# Tuning a nanobody against a LytTR family regulator

The target is a LytTR family transcriptional regulator from Eubacteriales, possibly just one domain of it.

Target sequence: MKLTIQEDGSVRETEITIRCACLDQRLQKLVGQIRQYGFCLTGYQESRQFQLPLETICYLESIDGKTFLYQEKEVYACHETLAALEPQLIRSGFARISKSCILNIAFLDYVEPLFNHRLKAMLKNGESLIINRNYIEPLRRQLKGDSV

Starting nanobody, numbered sequentially: QVQLQESGGGLVQPGGSLRLSCAASGFTISTYTMGWFRQAPGKEREFVAASFAILDITNYADSVKGRFTISTDNAKNTVYLQMNSLNSGDTAVYYCAATPRFYFGSTRADQYDYWGQGTQVTVSS

A model of the two together, with the target as the first chain:
């Protein structure tokens, strides 16, 4: 089996293409697994496990060493650290905006200046987050599409 | 009081160049999103270019990429639009616009709070 991953800033939706001589039963099971786990994070509420599509996650926050995933109306615990998640999330249109926060840029409405070299990020749901001074350059790179 | 004044419009031949200026007063352009829009007769106002200096971000409409360059002179509190390789499709009234906000992924006119009076650019042979 050959796997090729191609990043293209012009892509509107992530595409998975399977070329095969025959879509047999084993391949059908793999397709089902991809649909369930492809481009998702695992979140937890009261020990229940949820597969959360990346496009539904507004931001991630670390509080007291624990990672939380924020959707518009729900919050989930996550068993991975921001540091472990960051490389994958940066490639998926997220940006690290502080030591404790990773933002999904798709939910960013606008930014505006604050004093002390900070920015306020206003989200489409009316929430606001603070972008700390040291994270302005990483944000700039992500907004320009300079992801690796 | 915020004011924006465009200048530098005029008549130019196809393939020619023109530089528009927008002098700002009542705010510091380095803390604002500065934008250029244009409106051809019988058409809606369309986005041309924007600059947000704090993030060093510039955006261009696809129709002008590689031909137009937005820039700023903070000492003069002025934003420029350098227009090269002009064609008849670039004929329009050009407007300078400003807002303190940077709207990611949007180039809508309703996102800008302040507008200039416009300057005419005409490209004809």
């Amino acid at each position: 089996m050959k796997l090729t991953i191609q990043e293209d800033g012009s892509v509107r939706e992530t595409e998975i293409t399977i070329r095969c001589a025959c879509l047999d039963q084993r391949l059908q099971k793999l397709v089902g697994q991809i649909r369930q786990y492809g481009f998702c994070l695992t979140g937890y509420q009261e020990s229940r496990q949820f597969q959360l599509p990346l496009e539904t996650i507004c931001y991630l926050e670390s509080i007291d060493g624990k990672t939380f995933l924020y959707q518009e109306k729900e919050v989930y615990a996550c068993h991975e650290t921001l540091a472990a998640l960051e490389p994958q999330l940066i490639r998926s249109g997220f940006a690290r905006i502080s030591k404790s926060c990773i933002l999904n840029i798709a939910f960013l409405d606008y930014v505006e200046p604050l004093f002390n070299h900070r920015l306020k990020a206003m989200l489409k749901n009316g929430e606001s987050l603070i972008i700390n001074r040291n994270y302005i350059e990483p944000l700039r790179r992500q907004l320009k599409g300079d992801s690796v | 009081q915020v004011q924006l004044q465009e200048s530098g419009g005029g008549l130019v031949q196809p393939g020619g160049s023109l530089r528009l200026s927008c002098a700002a007063s009542g705010f510091t352009i380095s803390t604002y999103t500065m934008g250029w829009f244009r409106q051809a007769p019988g058409k809606e106002r369309e986005f041309v270019a924007a600059s947000f200096a704090i993030l060093d971000i510039t955006n261009y409409a696809d129709s002008v990429k590689g031909r137009f360059t937005i820039s700023t002179d903070n000492a003069k509190n002025t934003v420029y639009l350098q227009m090269n390789s002009l064609n008849s499709g670039d004929t329009a009234v050009y407007y300078c616009a400003a807002t303190p906000r940077f709207y990611f992924g949007s180039t809508r006119a309703d996102q800008y709070d302040y507008w200039g009076q416009g300057t005419q650019v005409t490209v004809s042979s």

Every structure and binding change described here is computed, and none is measured.

## CDR2 and CDR3 together

If we make D56K and F104W, do we lose affinity? No, predicted affinity holds about level. In CDR2, Asp56 has a salt bridge and a backbone hydrogen bond to the target's Lys144, whereas lysine rests against target Arg140. In CDR3, Phe104 packs against the target's Ile105, Leu108 and Leu143; tryptophan keeps only Leu143 but adds a backbone hydrogen bond to target Asp109. Gains and losses may cancel, and the starting design remains the incumbent.

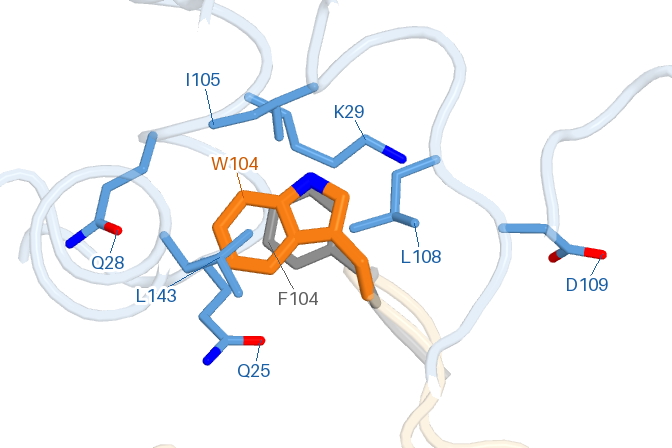
F104W near the target's Leu108, Asp109 and Leu143, with the old binder overlaid on the new pose, the old side chain gray, the new one orange and target residues blue. Dashes in these pictures mark polar contacts in a single prediction; a bond that most other predictions lack is treated as absent in the text.

Is this binder improved by I54A and Y103M? It appears not; predicted binding worsens sharply. Ile54 normally lies against the target's Pro113, and Tyr103 against its Asp109 and Tyr110. The variant cannot be placed reliably, so lost packing in both loops is only a plausible explanation.

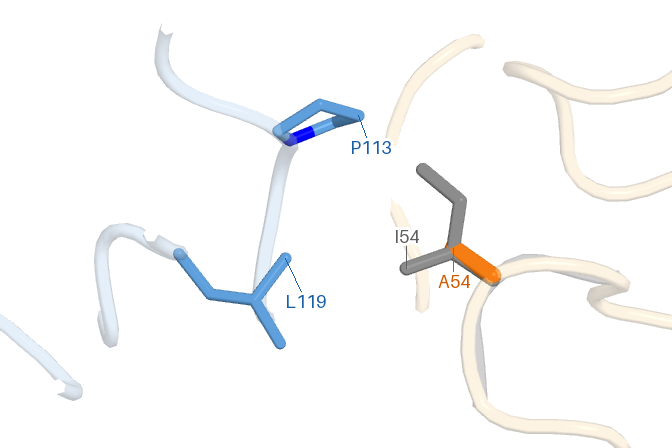
I54A, overlaid on the earlier pose, beside target Pro113 and Leu119.

Does binding get worse or better with L55D and F102W? Much worse, the prediction says, and the binding mode becomes uncertain. Phe102 pairs its backbone with the target's Val111 and packs against it. Leu55 grazes a largely greasy target patch including Leu119, Ile136 and Leu139, where a charged aspartate could be costly to bury.

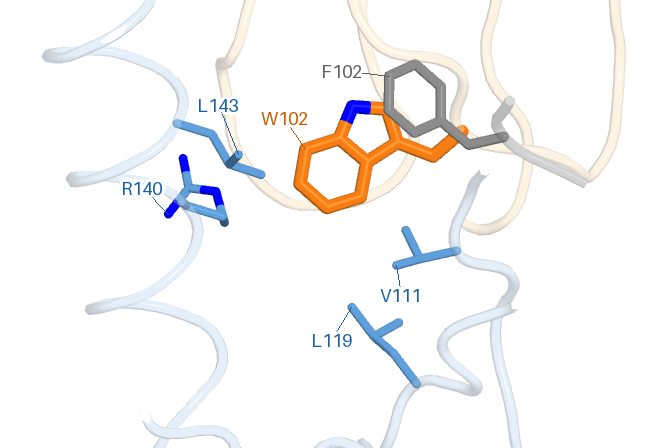
F102W among the target's Val111, Leu119, Arg140 and Leu143.

Do we lose affinity with F52N and L55Y? Yes, predicted affinity plunges, with no dependable pose. Asparagine removes the ring that Phe52 sets against target Val111, while tyrosine may be too bulky for Leu55's niche. Either could be responsible.

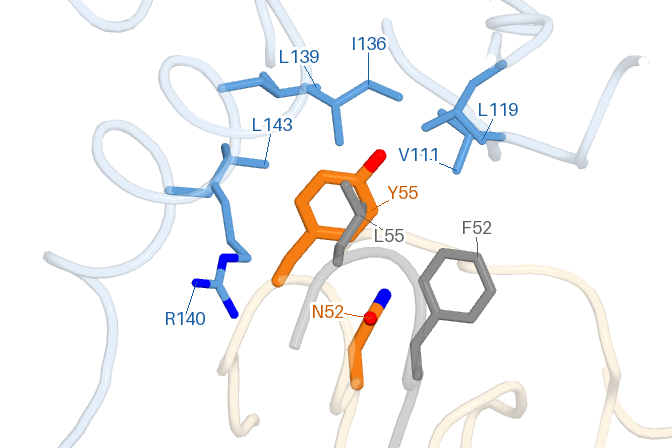
L55Y and F52N near target Val111, Leu119 and Leu139.

Do I57V and F102V improve the binder? It appears not; modelled binding worsens and the placement is unclear. Ile57 packs against the target's Leu143 and Lys144, and Phe102 against its Val111. Both replacements stay hydrophobic but are smaller, so they may fall short of those partners.

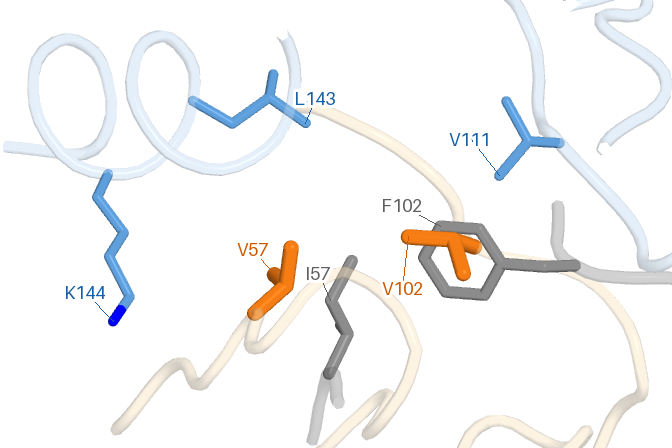
F102V and I57V with target Val111, Leu143 and Lys144.

Is binding worse or better with F102W and F104P? Much better, by prediction, and this variant becomes the incumbent. Trp102 keeps the backbone bond and packing with target Val111, and its larger ring also reaches target Leu143. Pro104 only brushes the target's Leu108 and Asp109, and binder Phe52 leaves Val111.

Tryptophan may take over Phe104's hold on Leu143 while proline stiffens the loop, though their effects cannot be separated. The earlier loss with F102W now looks more attributable to L55D.

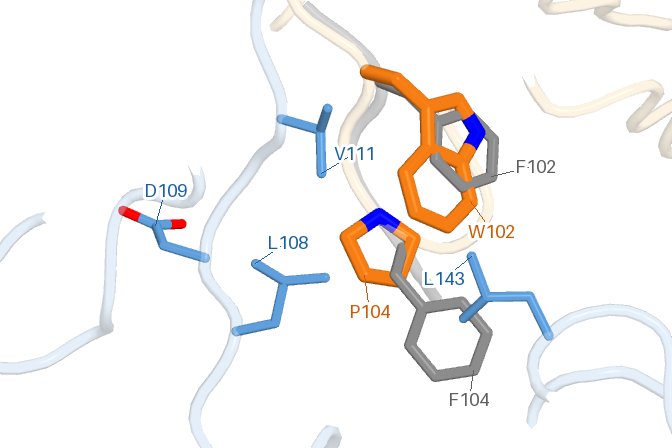
F102W and F104P beside target Leu108, Val111 and Leu143, with the old binder overlaid on the new pose.

If we make L55Y and P104N, do we lose affinity? Yes, predicted affinity falls steeply, and no convincing pose emerges. In the incumbent, Leu55 leans on target Arg140. Tyrosine may crowd that spot, and asparagine gives up proline's backbone restraint.

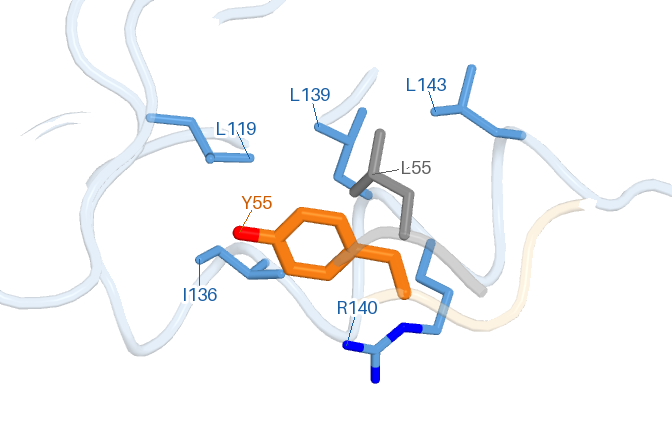
L55Y, overlaid on the earlier pose, near target Leu119, Leu139 and Arg140.

## Around CDR3 and the target's strand

Is the binder improved by R101N and Y103A? It appears not; predicted binding weakens. Both positions still touch the target's Tyr110, and binder Phe52 picks up target Pro113, but Arg101's salt bridge to target Glu112 disappears. Losing that charge pair, or the breadth of Tyr103's ring, could explain the decline.

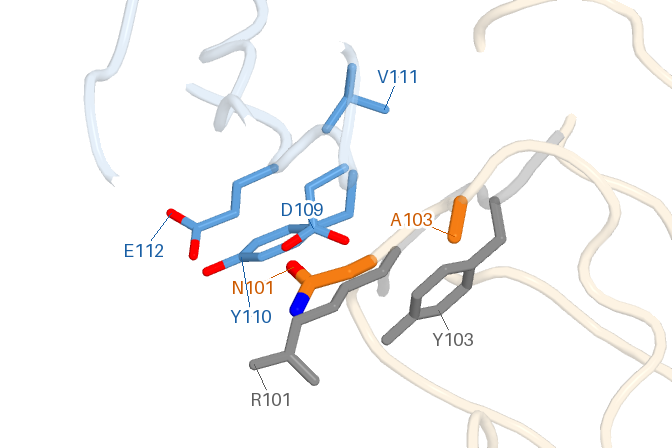
R101N and Y103A alongside target Tyr110 and Glu112.

Does binding get worse or better with N59H and G105L? Far worse, in the model. Position 59 has no lasting contact either way. Leu105 reaches target Gln25, which glycine does not, and Leu55 gains a backbone hydrogen bond to target Arg140, but Arg101 loses its salt bridge. Perhaps CDR3 needs glycine's flexibility here.

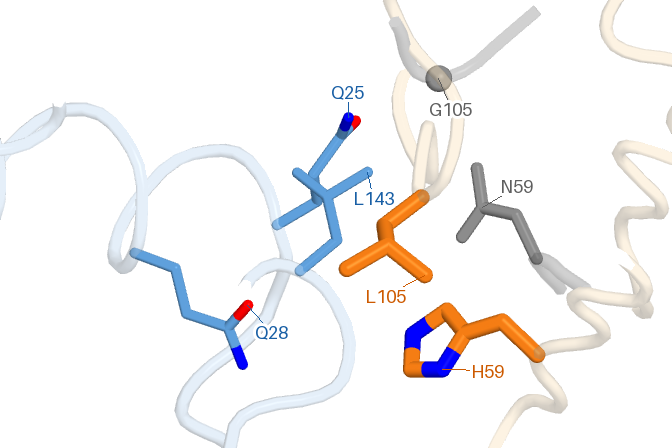
G105L and N59H near target Gln25, Gln28 and Leu143.

Do W102F and D110S cost us affinity? Yes, a great deal of predicted affinity. Phe102 retains the backbone bond to target Val111 and packs against target Leu143, but no longer spans both side chains as tryptophan does. Binder position 110 has no stable contact before or after, although it could influence loop shape.

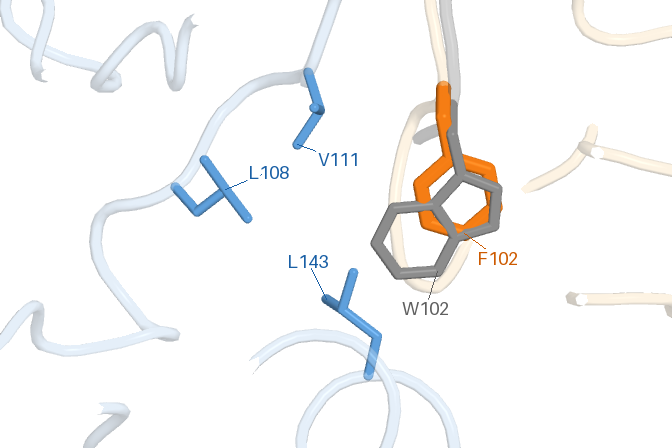
W102F among target Leu108, Val111 and Leu143.

Is the binder improved by R101F and P104G? It appears not; computed binding deteriorates badly, leaving the pose unresolved. Phenylalanine cannot reproduce Arg101's salt bridge with target Glu112, and glycine probably loosens the loop that proline constrains.

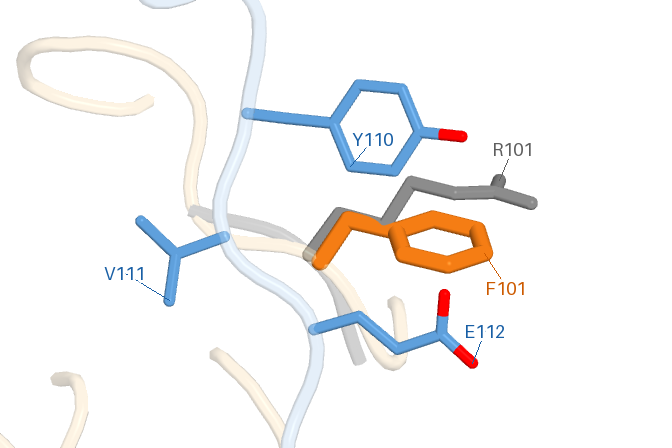
R101F beside target Tyr110, Val111 and Glu112.

Does binding get worse or better with N59G and P100Y? Most likely neither, says the prediction. Tyr100 packs against target Glu112, which proline merely skims, and Gly59 grazes target Val148. Binder Phe47 also meets Val148, Arg101 hydrogen-bonds to target Tyr110, and Pro104 settles against target Leu108. However, Asp56 loses its salt bridge and Ile57 leaves target Leu143, perhaps offsetting those gains. The incumbent stays.

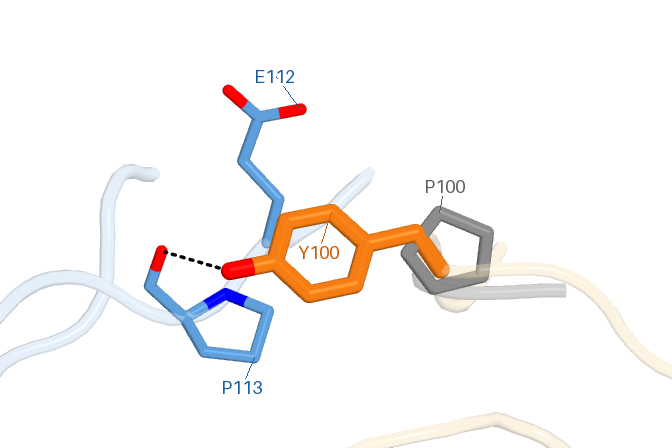
P100Y next to target Glu112 and Pro113.

If we make N59K and W102Y, do we lose affinity? No, predicted affinity is roughly kept, and so is the incumbent. Tyr102 preserves both interactions with target Val111 but misses target Leu143. Compensation may come from Pro104, now packing against the target's Leu108 and Leu143, from Phe52 returning to Val111, and from Lys59 reaching target Gln25.

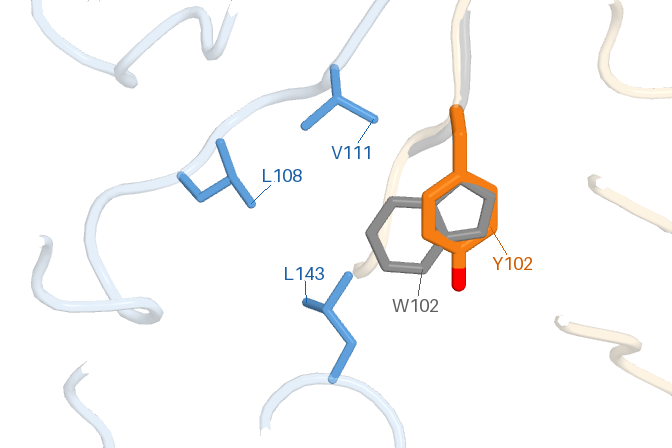
W102Y with target Leu108, Val111 and Leu143.

Is the binder improved by T99S and S106A? It appears so; predicted binding strengthens, giving a new incumbent. Neither CDR3 position holds a contact with the target before or after. Pro104 now packs against target Leu108, suggesting a subtle loop adjustment, but that contact also appears in variants with no gain, so it cannot fully explain this one.

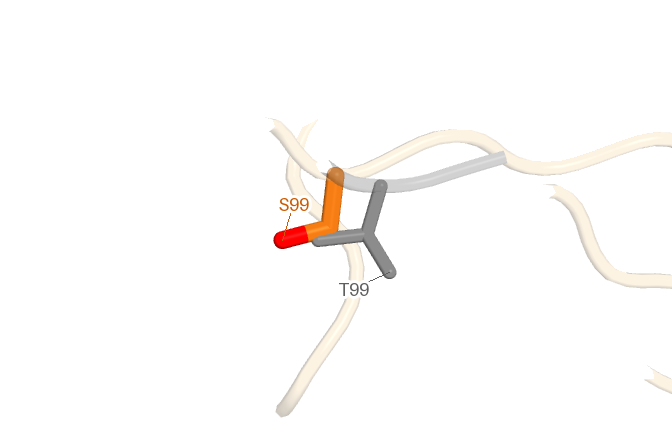
T99S, with no target residue close enough to draw.

## The target's helix and its neighbours

Does binding get worse or better with L55Q and I57M? Much worse, by prediction, with no trustworthy placement. In the incumbent, Leu55 nestles against the target's Leu119 and Leu139, and Ile57 against its Leu143. Methionine remains hydrophobic, so polar glutamine in that greasy patch is the likelier cause.

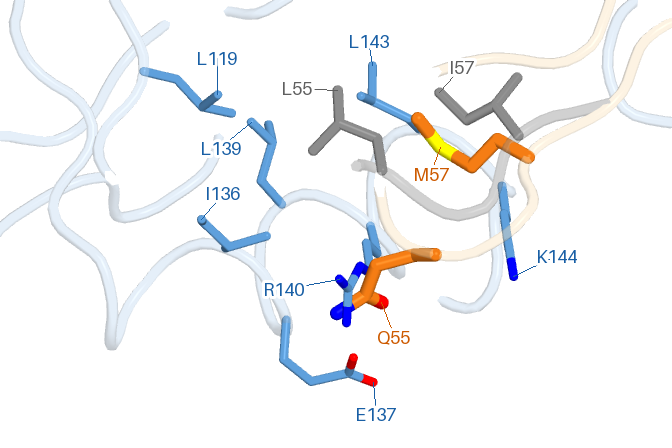
L55Q and I57M, overlaid on the earlier pose, near target Leu119, Leu139 and Leu143.

If we make I54V and L55V, do we lose affinity? Yes, predicted affinity falls. Val54 keeps target Leu119 but loses Ile54's packing on target Pro113 and its backbone hydrogen bond to target Arg140. Val55 shifts from the target's Leu119 and Leu139 to its Ile136 and Arg140. Despite new packing by Phe52 and Ile57, Asp56 loses both bonds to target Lys144, suggesting that shorter side chains reseat CDR2.

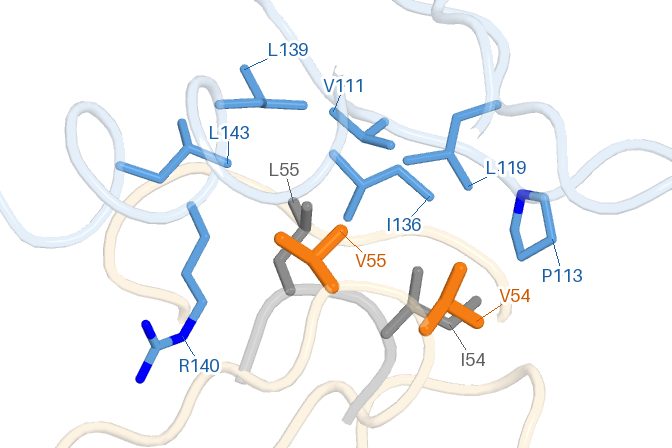
L55V and I54V among target Pro113, Leu119, Ile136 and Arg140.

Is the binder improved by D56S and I57M? It appears not; predicted binding hardly changes, and the incumbent stands. Ser56 gives up the salt bridge to target Lys144, but keeps the backbone bond and adds a hydrogen bond to target Arg140. Met57 holds target Leu143 and also reaches Lys144. Methionine's acceptability here further implicates L55Q in the earlier loss.

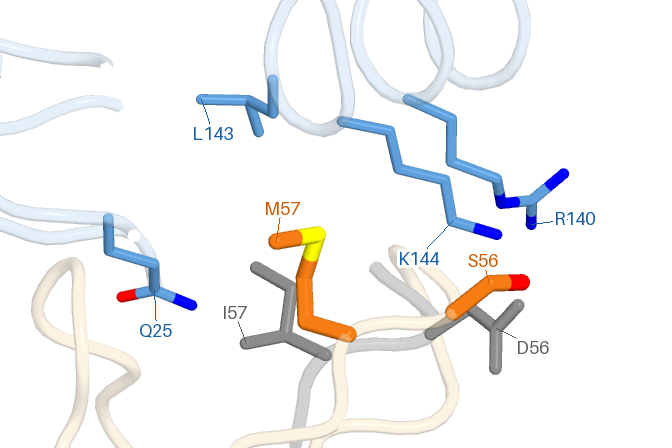
D56S and I57M beside target Arg140, Leu143 and Lys144.

Does binding get worse or better with W102F and P104R? Far worse, according to the model. Phe102 keeps target Val111 but loses target Leu143. Arg104 trades proline's contact with target Leu108 for packing on the target's Ile105 and Leu143, a hydrogen bond to the Ile105 backbone and a salt bridge to target Asp146. It also approaches the target's positively charged Lys29. Repulsion, a looser loop or the smaller ring at 102 may outweigh the new contacts.

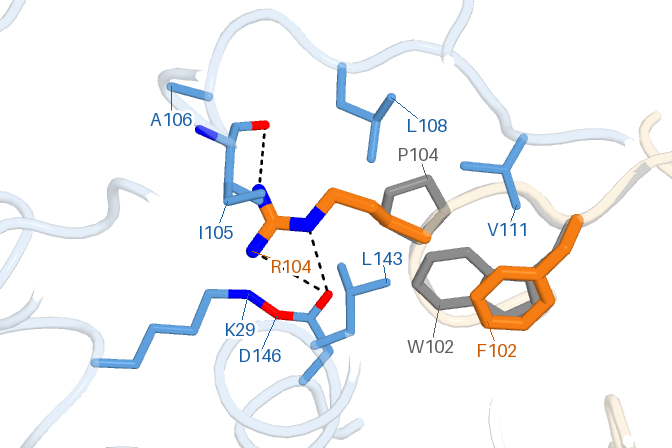
P104R and W102F near target Lys29, Ile105, Val111, Leu143 and Asp146.

## The whole interface

The best design carries T99S, F102W, F104P and S106A. It has a confidently modelled interface and is predicted to bind far better than the starting nanobody.

Final sequence: QVQLQESGGGLVQPGGSLRLSCAASGFTISTYTMGWFRQAPGKEREFVAASFAILDITNYADSVKGRFTISTDNAKNTVYLQMNSLNSGDTAVYYCAASPRWYPGATRADQYDYWGQGTQVTVSS

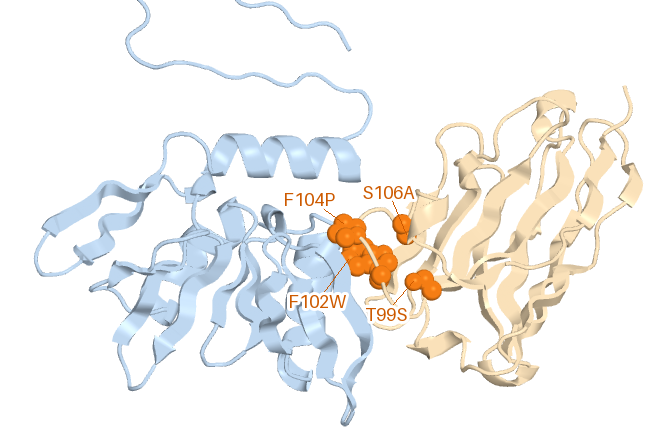
The final complex, with the target pale blue, the binder pale orange and side chains that differ from the start as orange spheres.

Because the substitutions come in pairs, preferences at single positions are inferences. In CDR3, the predictions favor a large aromatic at 102, paired through its backbone with target Val111. Tryptophan also covers target Leu143, and tyrosine is tolerated alongside Lys59. They favor Pro104 against target Leu108, with Arg101 and Tyr103 against target Tyr110, supported by small residues at 99, 105 and 106.

In CDR2, the predictions favor full-length aliphatic side chains: Ile54 against target Pro113 and Leu119, Leu55 against target Leu119 and Leu139, and isoleucine or methionine at 57 against target Leu143. Position 56 is more forgiving, and its salt bridge to target Lys144 appears replaceable.

The changes to avoid, by these predictions, are polar, charged or aromatic residues at 55, shortening 54 and 55 together, and giving up Arg101, Pro104 or Gly105. Once proline occupies 104, phenylalanine at 102 also looks unfavorable.